Student: The target is large ribosomal subunit protein bL21.

Target sequence: MADKKSSPKKENPQDKTYAIVEASGKQFWLQPNRYYDFDRCQAEVDDVLTLENVLLLNDGKDLKLGKPYVKDAKVEIKVLEHRRGPKIIVYKMRPKKKTRRKNGHRQELTRVLVQSISIGSNTKKSKAVKTTASKVESD

Starting binder: GPPPSPEELEMIRQIMRQMVILYREALREGSEEGRMAIKTIMKLMRLLSRRAPRVAMEVIREAQQ

Co-folded model of the target and the binder:
């Protein structure tokens, strides 16, 4: 079955579900079933990663604030592709230089799809993360 | 970049209103957990104020009534 990647407009019954996470010193406002560009990570395409540094989580009913992170909150993301950001032209104000260099710089990014935002006392039994264990070593 | 949509602005407004409430509760408690919550709240308020400065001014003004 080939589902079109149509983003249904505001079809989420709880369109207030979101999490604000901290990754690489940045904060990302994440909603389920949406994609975002993170700084490049080493995970492979189709890997599922779990973000645990959640600063704020709203499950559509209650707001949960991190102290500093929301306990047992998890955001699962799936790596869609590694890509490079748009070309950024950096000009410099160099009073005496006539040489203009058009240096294209592109951030390395990893596009991810937010699969779920949840909170729960899942047993993190055995520090062995089965689904992402093969990726934990890739660091 | 493009300004936030009206729906995003409303979500930001609700978040900031809740942050003000939680901030006041944390001050009243005076606990260590309250101090950690305040640190997170300040980080979030800074992020959101940068995205929606007019909403931030409105929420702060409302909170002072």
């Amino acid at each position: 079955m080939a589902d079109k990647k149509s983003s249904p407009k505001k079809e989420n019954p709880q369109d207030k579900t979101y999490a604000i996470v901290e990754a690489s010193g940045k904060q990302f406002w994440l909603q389920p079933n949406r994609y975002y560009d993170f700084d490049r990570c080493q995970a492979e395409v189709d890997d599922v990663l779990t973000l645990e540094n959640v600063l704020l989580l709203n499950d559509g009913k209650d707001l949960k604030l991190g102290k500093p992170y929301v306990k047992d909150a998890k955001v699962e993301i799936k790596v869609l592709e590694h890509r490079r950001g748009p070309k950024i032209i950096v000009y410099k104000m160099r009073p005496k230089k006539k040489t203009r260099r058009k240096n294209g710089h592109r951030q390395e990014l990893t596009r991810v799809l937010v699969q779920s935002i949840s909170i729960g006392s899942n047993t993190k039994k055995s520090k062995a993360v089965k689904t992402t264990a093969s990726k934990v070593e890739s660091d | 970049g493009p300004p936030p949509s009206p729906e995003e602005l409303e979500m930001i407004r609700q978040i900031m209103r809740q942050m003000v409430i939680l901030y006041r509760e944390a001050l009243r408690e005076g606990s260590e957990e309250g101090r950690m919550a305040i640190k997170t709240i300040m980080k979030l308020m800074r992020l959101l104020s940068r995205r929606a400065p007019r909403v931030a001014m409105e929420v702060i003004r409302e909170a002072q009534q």

Tutor: All structures and binding outcomes here are model predictions, so experiments might show something different.

Student: The first candidate is E7Y/T40F. How does it affect the thermodynamic favourability of binding?

Tutor: Predicted favourability drops sharply. The binder's Thr40, on helix 2, sits against the target's Leu55, Leu65 and Gly66 and hydrogen-bonds to the backbone of Gly66 and Pro68. Glu7, on helix 1, only grazes the target's Lys10. With both edits, the binder cannot be placed reliably. Phenylalanine is bulky and lacks threonine's hydroxyl, which makes T40F the likelier cause, though the pair doesn't isolate it. The starting binder remains the working design.

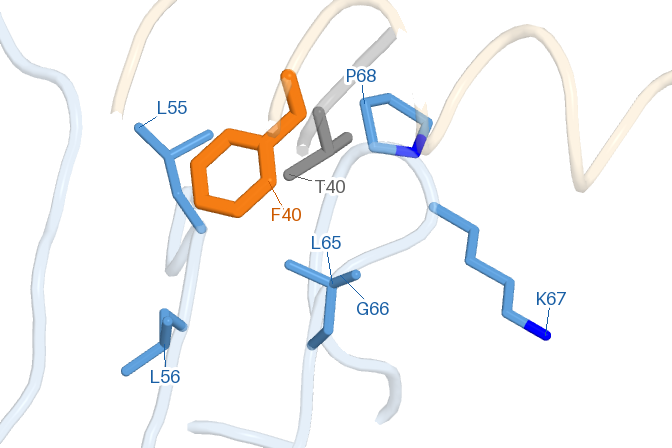
T40F near target Leu55, Leu65, Gly66 and Pro68, with the old side chain gray, the new one orange and target residues blue. Dashes in these pictures mark polar contacts in a single prediction; the discussion ignores those that don't recur across predictions.

Student: Does L44H make the binder less effective?

Tutor: Yes, it is predicted to bind far less effectively. Leu44, on helix 2, rests on a hydrophobic patch formed by the target's Ile20, Leu55 and Leu56. With histidine, no dependable bound arrangement emerges, probably because burying a polar ring among those side chains is costly. Leu44 stays.

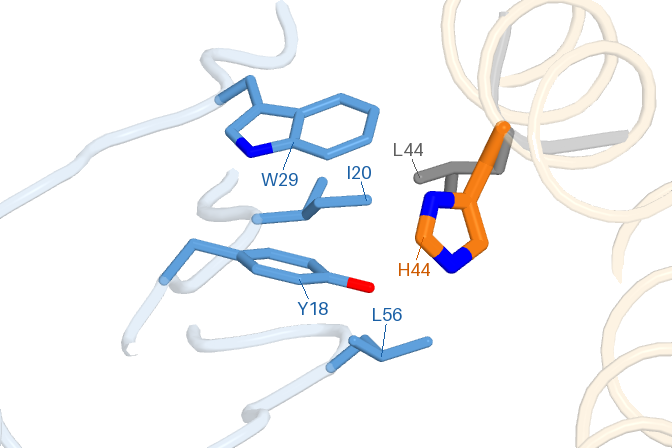
L44H with target Tyr18, Ile20, Trp29 and Leu56, the old binder overlaid on the new pose.

Student: With E33W/R51F, would the binder hold on more firmly?

Tutor: No, the modelled hold is less firm, and neither edit is kept. On helix 2, Trp33 lies against the target's Lys67 as Glu33 does, and Phe51, like Arg51, only brushes the target's Trp29. The rings find no new partners. Losing a negative charge beside the lysine might contribute, but the contacts don't settle it.

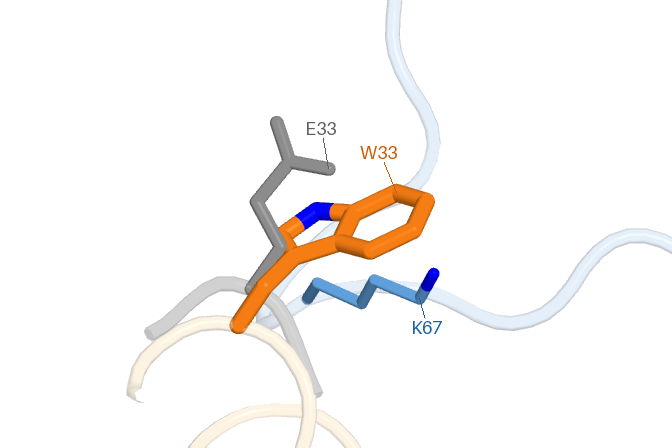
E33W beside target Lys67.

Student: What's the verdict on I41M/L44M?

Tutor: Unfavourable, with much weaker predicted binding, so the working design is unchanged. Both helix 2 positions keep their target partners: Leu65 for position 41, and Ile20, Leu55 and Leu56 for position 44. The contacts therefore don't explain the loss. Perhaps the branched side chains fit more snugly than flexible methionine, but either edit could be responsible.

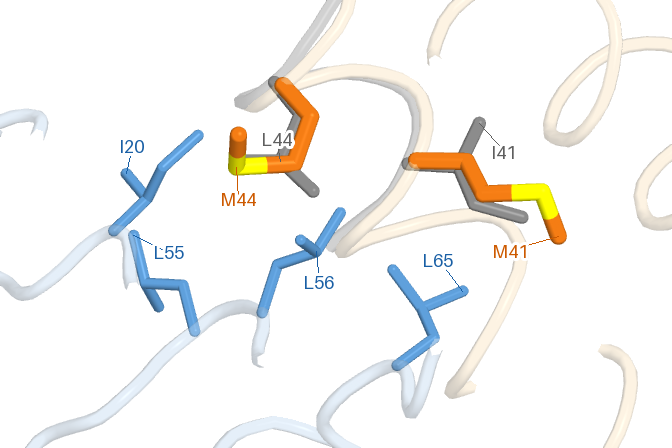
I41M/L44M with target Ile20, Leu55, Leu56 and Leu65.

Student: What does I12M do to the favourability of binding?

Tutor: It is essentially unaffected in the prediction. Either side chain at this helix 1 position leans on the target's Trp29. Elsewhere, the binder's Glu33 gains a salt bridge to the target's Lys130, with no overall benefit. Ile12 stays.

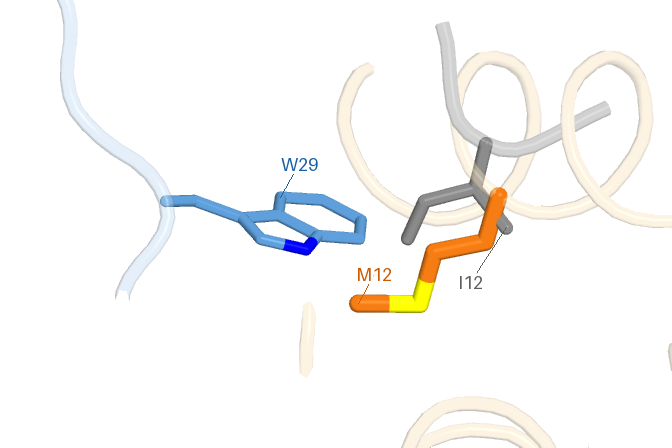
I12M beside target Trp29.

Student: Does T40H render the binder less effective at binding the target?

Tutor: Yes, far less effective, according to the model, and it is dropped. Threonine's fit against the target's Leu55 and the loop from Leu65 to Pro68 gives way to an uncertain placement of the binder. This single edit shows that position 40 is sensitive in itself. Histidine can form hydrogen bonds, so its size or geometry is probably the trouble.

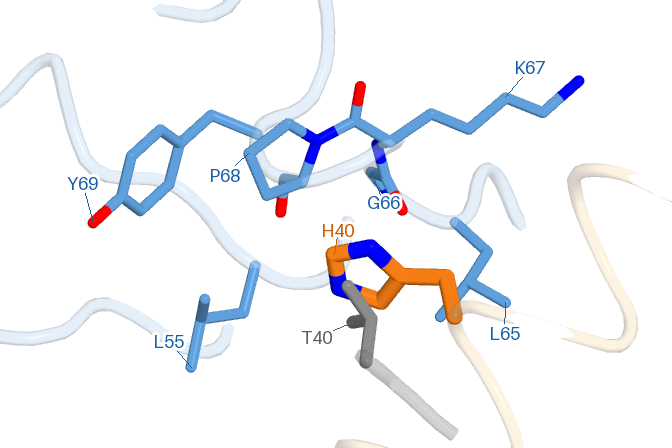
T40H with target Leu55 and the stretch from Leu65 to Tyr69.

Student: Would E7H/E33D give a firmer hold?

Tutor: No, the expected hold is about as firm as before. His7 loses the glancing touch that Glu7 makes with the target's Lys10, while Asp33 keeps both the negative charge and the contact with target Lys67. The binder's Glu8 and Arg51 pick up the target's Met1, and its Met11 leaves target Tyr18. These shifts appear minor or offsetting, and neither edit carries forward.

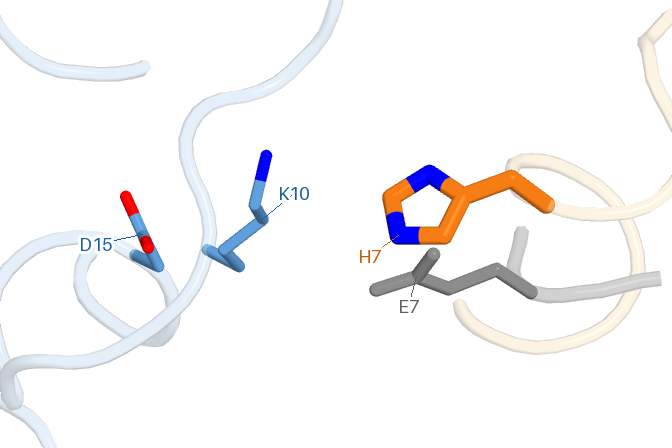
E7H with target Lys10 and Asp15.

Student: How about the verdict on M19I/L48Y?

Tutor: Unfavourable: computed binding weakens. Position 19, on helix 1, switches from the target's Leu65 to Leu56. On helix 2, Tyr48 reaches target Ile20, whereas Leu48 has no consistent partner. Meanwhile, the binder's Met11, Thr40 and Leu47 lose their packing against target Tyr18, Gly66 and Gln27, respectively. Binder Glu7 hydrogen-bonds to the backbone of target Glu11, but that brings like charges together. The new contacts may come at the expense of the surrounding fit, and the pair is set aside.

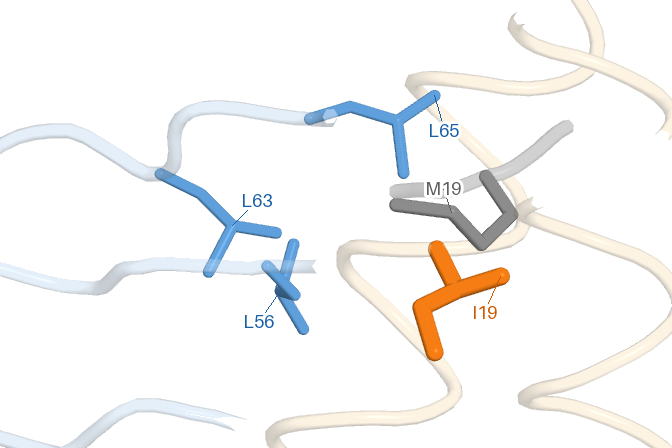
M19I with target Leu56, Leu63 and Leu65.

Student: How does binding favourability respond to L22F/A37Q?

Tutor: It is predicted to stay about level. On helix 1, Phe22 keeps leucine's contact with target Leu65 and adds Leu63. On helix 2, Gln37 keeps alanine's contact with target Lys67 and adds Leu65. Touching more of the target doesn't necessarily improve a design, and neither edit is adopted.

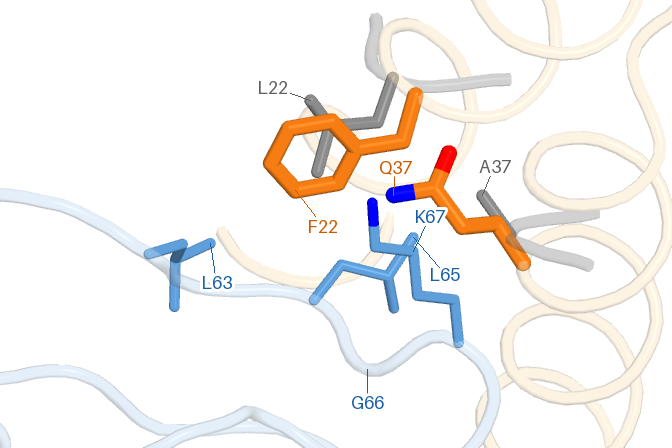
L22F/A37Q with target Leu63, Leu65, Gly66 and Lys67.

Student: Is the binder less effective with E8Q/L22M?

Tutor: No, it is predicted to bind more effectively, and this candidate becomes the working design. Both edits are on helix 1. Glu8 skims the target's Trp29, while Gln8 has no lasting contact. Met22 rests on target Leu65, just as Leu22 does. Methionine might adapt better to that surface, or removing a charge might help, but the contacts offer no clear explanation and neither edit can take the credit alone.

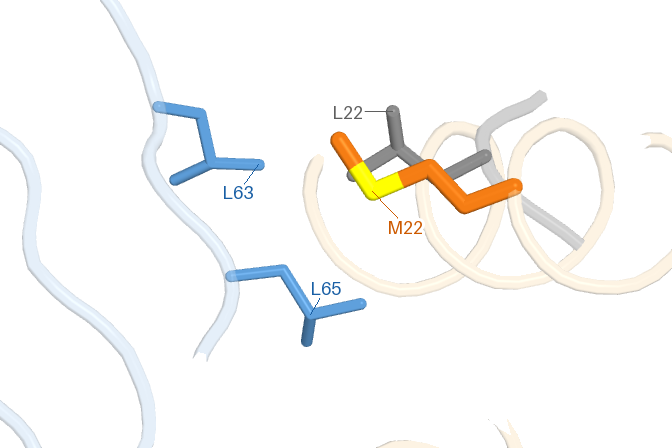
L22M with target Leu63 and Leu65.

Student: If that design carried T40L, would it grip more firmly?

Tutor: No, the predicted grip is far less firm, so Thr40 stays. Leucine's side chain cannot replace threonine's hydrogen bonds to the target backbone at Gly66 and Pro68, and the model finds no convincing way to seat the binder. Phenylalanine, histidine and leucine are all larger than threonine and all lack its hydroxyl, so crowding, lost hydrogen bonding or both could explain their results.

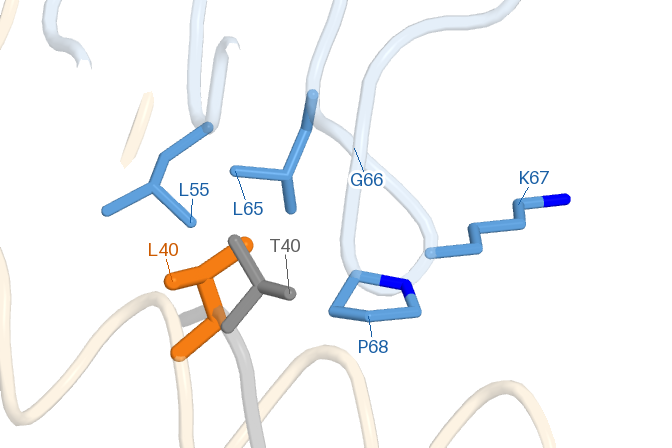
T40L with target Leu55 and the loop from Leu65 to Pro68.

Student: What's the verdict on L47F?

Tutor: Favourable: predicted binding improves, and Phe47 joins the working design. Before the edit, Leu47 on helix 2 touches the target's Ile20 and Gln27. Phenylalanine keeps both and extends to Trp29. The larger ring plausibly covers more of these target strands, with the tryptophan as an aromatic partner.

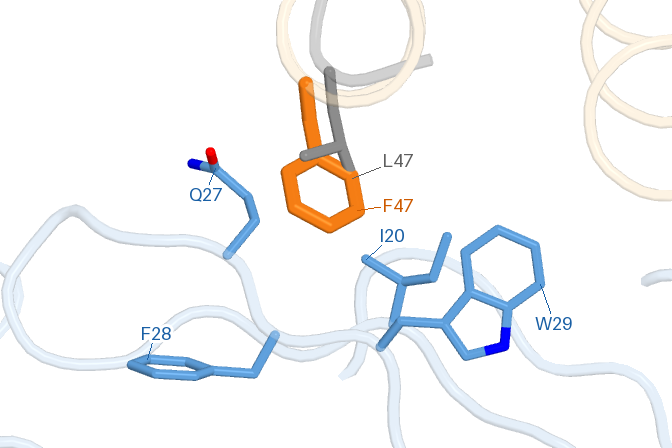
L47F with target Ile20, Gln27, Phe28 and Trp29.

Student: In this background, how does I12M affect the favourability of binding?

Tutor: Computed favourability is again about the same. Met12 meets the target's Trp29 as isoleucine does, although the binder's Met11 loses its packing against that tryptophan, and its Lys43 against target Glu22. Position 12 seems to accept either hydrophobic side chain. The working design keeps isoleucine.

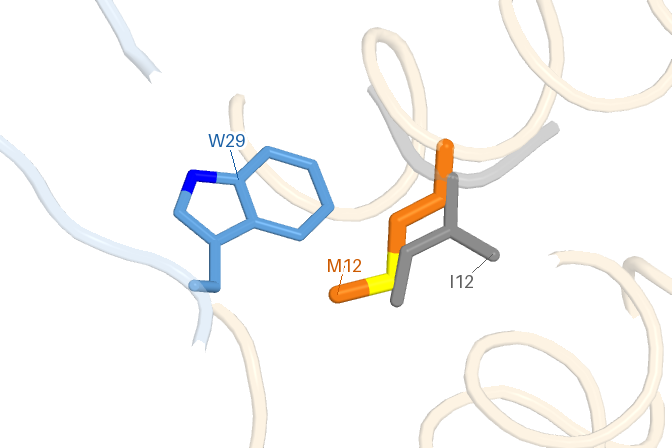
I12M next to target Trp29.

Student: Does I15T/S49A leave the binder less effective?

Tutor: No, it is expected to bind slightly more effectively, and both edits are kept. Ile15, on helix 1, contacts the target's Tyr18, Trp29 and Leu56. Thr15 trades Trp29 for Leu63 and adds a hydrogen bond to Tyr18. Position 49, on helix 2, has no stable target contact as serine or alanine.

Nearby, binder Met11 gains target Lys16, binder Met19 moves from target Leu65 to Leu56, and binder Met22 gains target Leu63. The binder's Thr40 loses its hydrogen bond to target Pro68. The new bond to tyrosine may help, but so may alanine's preference for helices, and this candidate doesn't separate them.

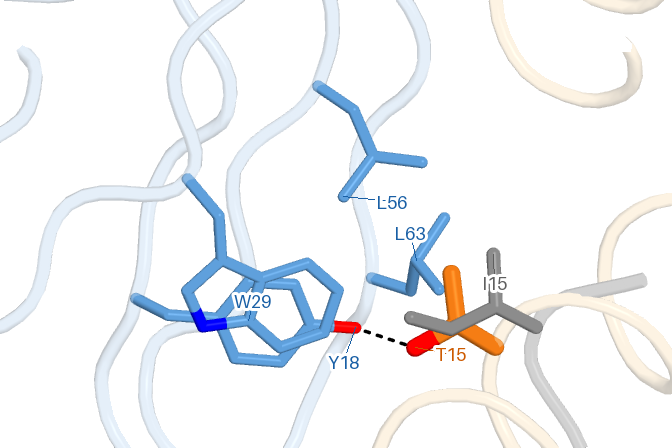
I15T with target Tyr18, Trp29, Leu56 and Leu63.

Student: Which design comes out best overall?

Tutor: The one carrying E8Q/I15T/L22M/L47F/S49A. It is predicted to bind far better than the start, and its interface is modelled with confidence.

Final sequence: GPPPSPEQLEMIRQTMRQMVIMYREALREGSEEGRMAIKTIMKLMRFLARRAPRVAMEVIREAQQ

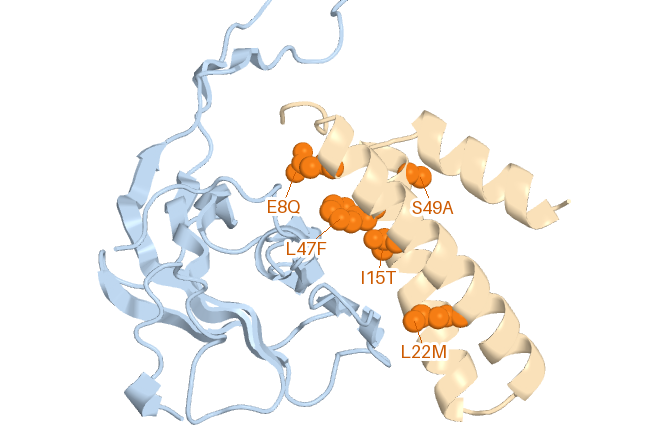
The whole final complex, with the target pale blue, the binder pale orange and side chains that differ from the start as orange spheres.

Student: So what does this target want from a binder?

Tutor: The predictions favour a closely fitted, largely hydrophobic face, with the most sensitive positions on helix 2. They favour small, hydroxyl-bearing threonine at 40 against the target's Gly66 backbone, leucine at 44 on target Ile20, Leu55 and Leu56, and phenylalanine at 47 reaching target Trp29. Around these, the best design keeps Ile41 on target Leu65, an acidic residue at 33 beside target Lys67, and Lys43 in a salt bridge with target Glu22, though no candidate varies that lysine.

On helix 1, isoleucine or methionine at 12 suits the target's Trp29. Met22 by target Leu63 and Leu65 is favoured, as is Thr15 by target Tyr18 to a slight degree, but each only as part of a pair of edits.

The predictions argue against larger residues at 40, histidine at 44, methionines at 41 and 44 together, and the pairs E33W/R51F and M19I/L48Y. Added bulk appears most useful where it reaches a suitable partner while preserving the fit around it.